# Mutating an antibody Fv against a DUF1330 protein

The target is a DUF1330 domain-containing protein from Alphaproteobacteria.

Target sequence (residues named without a prefix): MAAYLIVQSTISDEAQNQKYRDAVVPLIARFGGKFIVRGAAVEALEGRHDGRRMVIFEFPSMDAIHAFWKSPEYVPVKKTREGAATLDVWAVAGVQ

Starting Fv (heavy chain H: and light chain L:, each numbered sequentially): VH: QVQLVQSGAEVKKPGSSVKVSCKASGYTFNKHSIHWVRQAPGQGLEWMGIIRPIKNEPYYNQRFKGRVTITADESTSTAYMELSSLRSEDTAVYYCARENFLSLTFDYWGQGTLVTVSS VL: DIVMTQTPLSLSVTPGQPASISCRSSQSLDLGDDYTFLHWYLQKPGQSPQLLIYKVSNRFSGVPDRFSGSGSGTDFTLKISRVEAEDVGVYYCMQILRFTATFGQGTKLEIK

This is the structural model for those sequences.
Amino acid sequence: MAAYLIVQSTISDEAQNQKYRDAVVPLIARFGGKFIVRGAAVEALEGRHDGRRMVIFEFPSMDAIHAFWKSPEYVPVKKTREGAATLDVWAVAGVQ
Amino acid sequence: QVQLVQSGAEVKKPGSSVKVSCKASGYTFNKHSIHWVRQAPGQGLEWMGIIRPIKNEPYYNQRFKGRVTITADESTSTAYMELSSLRSEDTAVYYCARENFLSLTFDYWGQGTLVTVSS
Amino acid sequence: DIVMTQTPLSLSVTPGQPASISCRSSQSLDLGDDYTFLHWYLQKPGQSPQLLIYKVSNRFSGVPDRFSGSGSGTDFTLKISRVEAEDVGVYYCMQILRFTATFGQGTKLEIK
Repeated sequence: MAAYLIVQSTISDEAQNQKYRDAVVPLIARFGGKFIVRGAAVEALEGRHDGRRMVIFEFPSMDAIHAFWKSPEYVPVKKTREGAATLDVWAVAGVQ
Repeated sequence: QVQLVQSGAEVKKPGSSVKVSCKASGYTFNKHSIHWVRQAPGQGLEWMGIIRPIKNEPYYNQRFKGRVTITADESTSTAYMELSSLRSEDTAVYYCARENFLSLTFDYWGQGTLVTVSS
Repeated sequence: DIVMTQTPLSLSVTPGQPASISCRSSQSLDLGDDYTFLHWYLQKPGQSPQLLIYKVSNRFSGVPDRFSGSGSGTDFTLKISRVEAEDVGVYYCMQILRFTATFGQGTKLEIK
């Protein structure tokens, strides 16, 4: 059952955040993730949205997302975004 | 300066085991995975497996059916590949290679270890 | 398992002429823009393999600009604009996804 890692971010240091992206995407790929929405603008058809762009990765399972998120390799990668971006990150199971 | 230095050539009999070492230097050992790749005489490169040194967690090419054991010792910055139940077709040069964690390339390779399996 | 198929398996090229090597994967390697982990290695006679091109089109440090890579999805190409004597060896494409990697069969390049 596919699962989705959904990210919206506020970036205060673009150069440093690019270093984070360059490091995290190969790690996501290691755990089976791939982009299905890559920083797309969100069109609000009803309700409010805060204007942030949306990133969605598809993973083969919720377990794969958890393995990525809890991986010891992610610890130093996550630190590279401190002071450069604040993220909201969600994991949600897809339907069968 | 990144360097991978492998143990020396070995001659083995069929049915025995071999353990090849790969000593890494010039980088933070736990930051990069180590892969093992072999090459039989006159043949192409065959991927054998990977070790994630930070968790000492290997993944294997299923072709070897549990004959391969890949480990790492963080304290000595050394990866090991052990191949058991040796057959003549296991005669090959065995390479270790460091994986760059950003590009996922094998950016540095050991010098190779010739393992000869003969009666 | 992803199968990588190279063509041709052997090339004989006059010095100064171009060469082209094709690599095809059994399934798409596309993970999004700039994140296709398809690499090219050169193994010169008697040496360990060395990285040549990474992520489809990026030359590794020290690689001459006569080497170029291109492609997407399942089809990838390595080109040498003008072959030199030092380019002799076997060229391998490699994909890496998750915790596994697969090499193509290799393409032997010779000077005639």

All structures and effects on binding described here are computed predictions, not measurements.

## 1. What does L:L31Y do in CDR-L1?

Result: The mutant is predicted to bind more weakly, and the starting Fv remains the parent sequence. L:L31 rests against A29 and K34, with a hydrogen bond between its backbone and that of F35. The tyrosine mutant cannot be placed reliably on the target, but its larger ring may crowd this close approach of the two backbones.

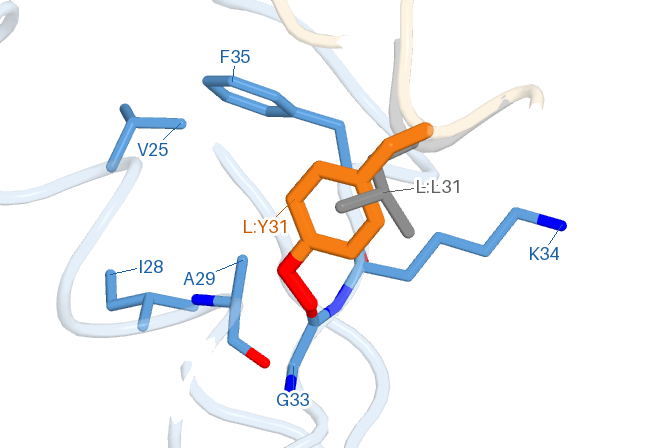
L:L31Y near A29, K34 and F35, with the old side chain gray, the new one orange and target residues blue. Dashes in these pictures mark polar contacts in a single prediction; a bond that most other predictions lack is treated as absent in the text.

## 2. How does H:R52G in CDR-H2 fare?

Result: Predicted binding is far weaker, so arginine stays. H:R52 forms a salt bridge with E73. Glycine has no side chain to pair with that carboxylate and also loosens the backbone. Either change could explain why no dependable binding mode emerges.

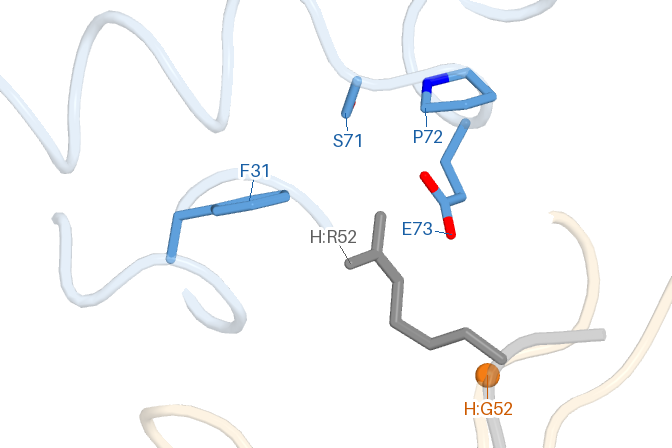
H:R52G with target residues S71, P72 and E73.

## 3. What happens with H:L104D/L:Y35L/L:R98Y?

Result: The modelled interaction gets much weaker, and all three mutations are dropped. In the parent sequence, H:L104 in CDR-H3 lies against P26 and R30, and L:Y35 in CDR-L1 covers V25 and F35. L:R98 in CDR-L3 touches G32 and has a backbone hydrogen bond to R30. Three contacting loops change at once and the mutant's placement is uncertain, so no single mutation can be blamed.

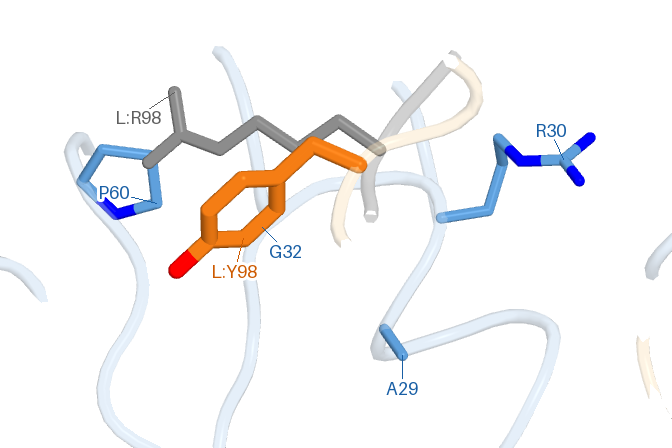
L:R98Y laid onto the parent's pose, near A29, R30, G32 and P60.

## 4. What is the effect of H:L104T in CDR-H3?

Result: This mutant is predicted to bind worse and is set aside. Leucine offers a nonpolar surface to P26 and R30. Threonine is shorter and more polar, so it probably covers that patch less well, although its own contacts cannot be assigned with confidence.

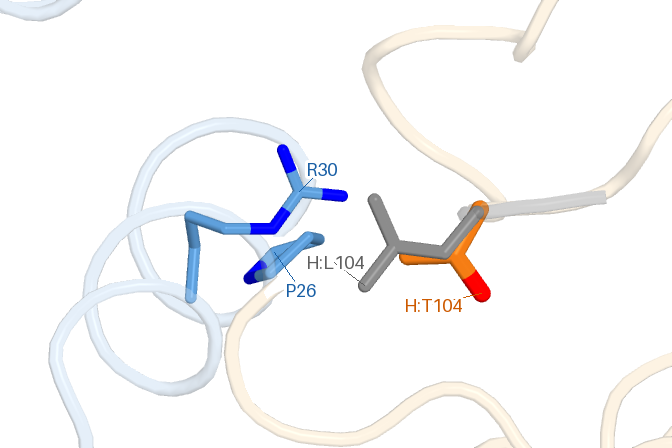
H:L104T laid onto the parent's pose, beside P26 and R30.

## 5. What about L:L31V in CDR-L1?

Result: The mutant is predicted to bind more tightly and becomes the parent sequence. Valine keeps leucine's contacts with A29 and K34 and the backbone hydrogen bond with F35. Elsewhere, L:R98 gains a contact with P60 and loses its backbone hydrogen bond to R30. Taken with the tyrosine mutant, this suggests that a compact hydrophobic side chain fits best where the two backbones meet.

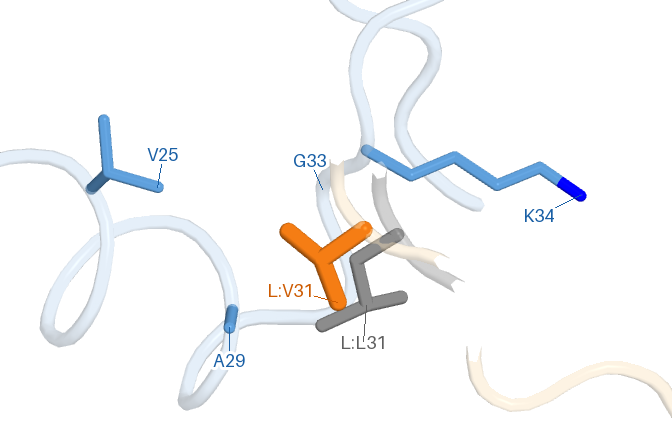
L:L31V among V25, A29, G33 and K34.

## 6. What does L:F99L do in CDR-L3?

Result: Predicted binding is much weaker, and phenylalanine is retained. L:F99 sits against R30 and F31 and shares a backbone hydrogen bond with R30. With leucine, the complex has no well-defined arrangement. Hydrophobicity alone seems insufficient here, perhaps because leucine lacks the broad, flat face of the ring.

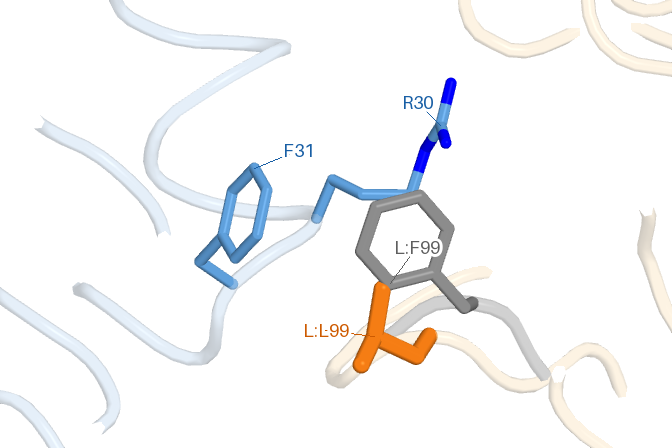
L:F99L next to R30 and F31.

## 7. How does H:S33R in CDR-H1 fare?

Result: The Fv is predicted to bind far worse, so serine stays. H:S33 has no persistent contact with the target, and the arginine mutant yields no trustworthy placement. A long, positive side chain might crowd the interface or disturb the nearby salt bridges to R30 and E73, but the contacts do not establish this.

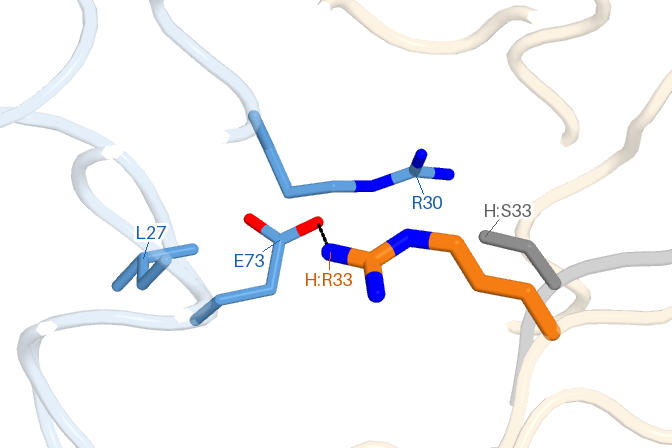
H:S33R with target residues L27, R30 and E73.

## 8. What follows from H:E57L in CDR-H2?

Result: The modelled interaction gets stronger, and H:E57L joins the parent sequence. Glutamate makes no lasting target contact, whereas leucine reaches P72. A nonpolar side chain suits the proline ring, and removing a negative charge near E73 may also help. The gain comes despite the loss of the L:D30 salt bridge with R38, the L:Y35 hydrogen bond to D22 and the L:R98 contact with P60.

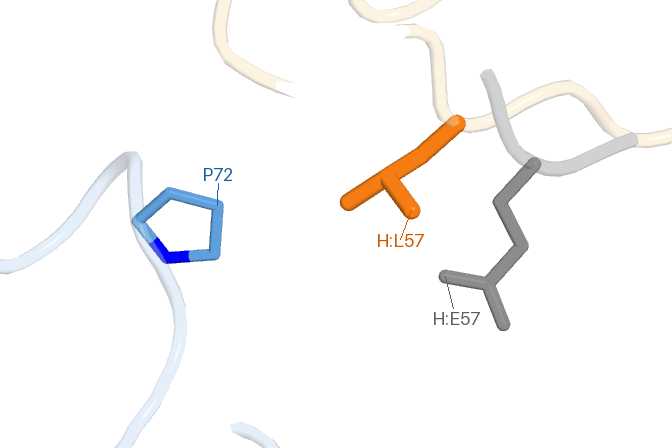
H:E57L beside P72.

## 9. What happens with H:P53A/H:F106L/L:F60A?

Result: This mutant is predicted to bind better, and all three mutations are carried forward. They lie in CDR-H2, CDR-H3 and CDR-L2 respectively, and none of the original residues consistently touches the target. Afterwards H:A53 just grazes E73, the other two still make no stable contact, and L:F99 gains a contact with E73. The loops may settle differently, but the credit cannot be given to any one mutation.

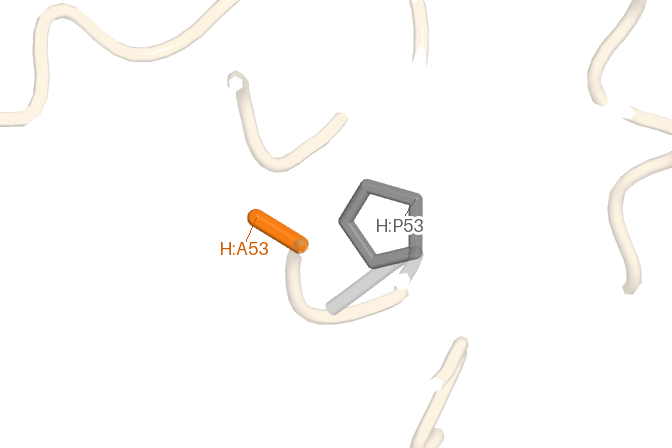
H:P53A, with no target residue close enough to draw.

## 10. What is the effect of H:I34M in CDR-H1?

Result: Predicted binding is essentially unchanged, and the parent sequence keeps isoleucine. Neither residue engages the target, and one hydrophobic side chain probably stands in for the other within the antibody. A backbone hydrogen bond between L:R98 and R30, present in the current parent, disappears at no evident cost.

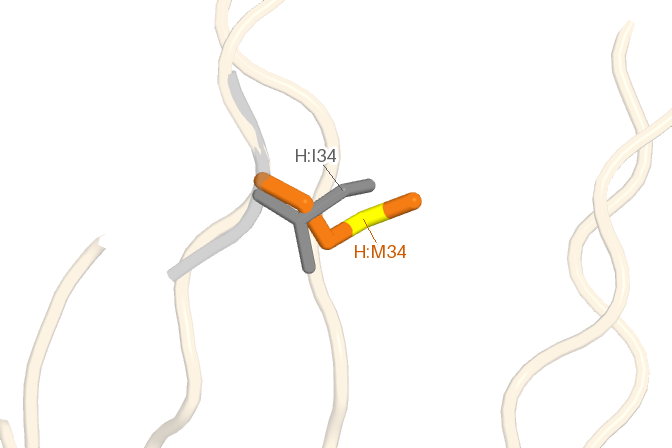
H:I34M, with no target residue within drawing range.

## 11. What does H:L104D do on its own?

Result: The mutant is predicted to bind far more weakly and is discarded. Aspartate replaces the leucine lying against P26 and R30, and no reliable complex emerges. An acid might look like a good partner for R30, but that arginine already pairs with H:E99. Together with threonine, this points to a need for nonpolar packing here. The mutation could by itself account for mutant 3, though that does not clear the other two.

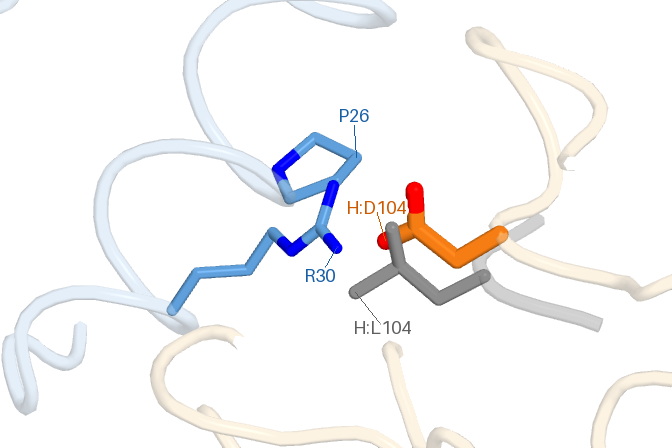
H:L104D beside P26 and R30.

## 12. How does H:R52T/H:L104Y/L:V31L fare?

Result: The modelled interaction gets far weaker, leaving the parent sequence as it is. Threonine cannot reproduce the H:R52 salt bridge with E73, and tyrosine adds bulk where H:L104 meets P26 and R30. L:V31L undoes the earlier favorable mutation beside A29 and F35. Each could contribute, but the mutant's contacts are uncertain and the effects cannot be separated.

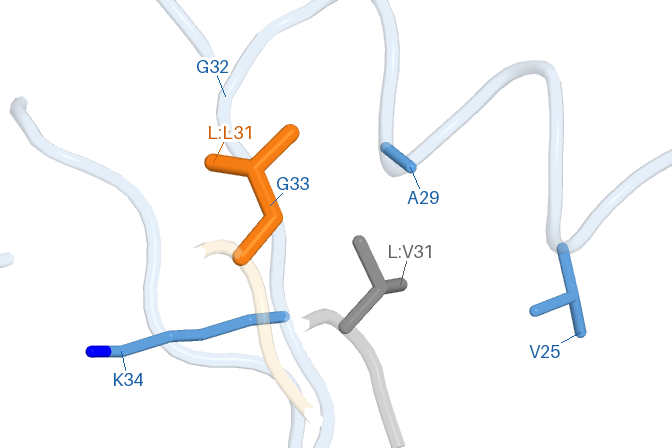
L:V31L near V25, A29 and K34.

## 13. What about L:A101G in CDR-L3?

Result: Predicted binding is stronger, and L:A101G enters the parent sequence. Neither alanine nor glycine holds a contact with the target, but the rest of the loop changes its grip. L:I96 and L:L97 gain backbone hydrogen bonds to R30, while L:R98 trades its backbone hydrogen bond with R30 for packing against it. L:F37 loses touch with A29. Glycine's flexibility plausibly lets CDR-L3 fit more closely around the target arginine.

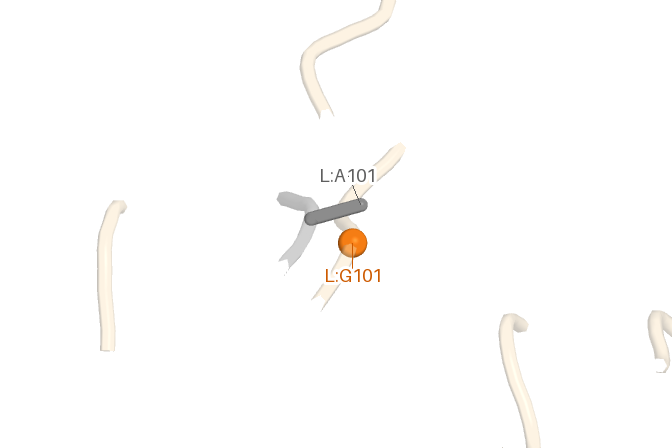
L:A101G, with no target residue near enough to show.

## 14. What follows from L:F99H in CDR-L3?

Result: This mutant is predicted to bind much worse and is not kept. Phenylalanine touches R30, F31 and E73, whereas histidine retains R30 and F31 but not E73. R30 also loses its contact with H:L104 and its hydrogen bond with L:I96, and L:L97 parts from A29.

New contacts of L:D33 with R38 and L:F37 with A29, and a restored backbone hydrogen bond between L:R98 and R30, do not compensate. The smaller, more polar ring appears to unsettle the packing around R30, so being aromatic is not enough either.

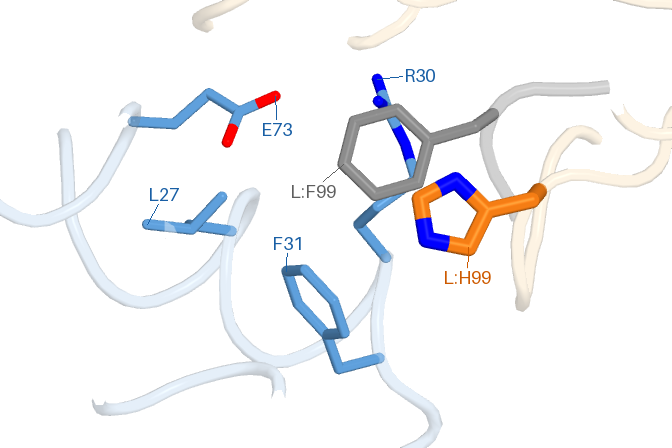
L:F99H among L27, R30, F31 and E73.

## 15. What does L:F99E do in CDR-L3?

Result: Predicted binding is far weaker, so phenylalanine remains. The mutant has no convincing docked arrangement. Glutamate removes the ring that meets R30, F31 and E73, and its charge may be repelled by E73. As with leucine and histidine, the likely problem is the loss of a large, flat, nonpolar surface.

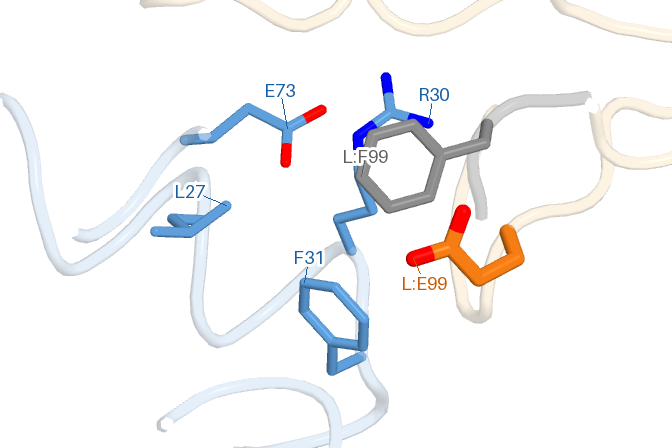
L:F99E with target residues L27, R30, F31 and E73.

## Which design comes out ahead?

The best design is mutant 13, which carries H:P53A/H:E57L/H:F106L/L:L31V/L:F60A/L:A101G. It is predicted to bind far more tightly than the starting Fv, and its interface is modelled with confidence.

Final sequence: VH: QVQLVQSGAEVKKPGSSVKVSCKASGYTFNKHSIHWVRQAPGQGLEWMGIIRAIKNLPYYNQRFKGRVTITADESTSTAYMELSSLRSEDTAVYYCARENFLSLTLDYWGQGTLVTVSS VL: DIVMTQTPLSLSVTPGQPASISCRSSQSLDVGDDYTFLHWYLQKPGQSPQLLIYKVSNRASGVPDRFSGSGSGTDFTLKISRVEAEDVGVYYCMQILRFTGTFGQGTKLEIK

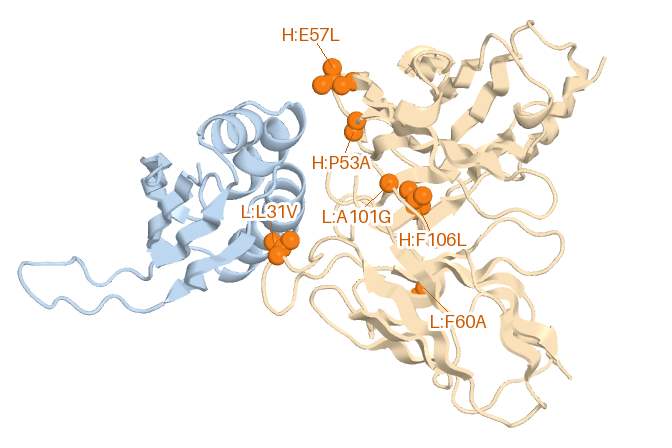
The final complex, with the target pale blue, the binder pale orange and side chains that differ from the start as orange spheres.

## What does this target want from a binder?

The predictions favor a binder that surrounds R30. H:E99 supplies the opposite charge, L:I96 and L:L97 make backbone hydrogen bonds, and H:L104, L:R98 and L:F99 enclose it. Among the residues tried, leucine is preferred at H:104 and phenylalanine at L:99, with glycine at L:101 apparently helping indirectly.

On one side, the models favor arginine at H:52 to pair with E73, while H:I54 and H:K55 rest on P72. Leucine is preferred to glutamate at H:57, although its P72 contact does not persist in the final model. On the other side, they favor a compact valine at L:31, against A29 and K34 and backbone-bonded to F35. L:Y35 covers V25, F35 and R38, L:D34 pairs with R38, L:F37 meets P26 and H:L102 meets A23, though none of these is tested alone.

The predictions argue against short polar or acidic residues at H:104, replacing the phenylalanine at L:99, removing the arginine at H:52, and large side chains such as tyrosine at L:31 or arginine at H:33.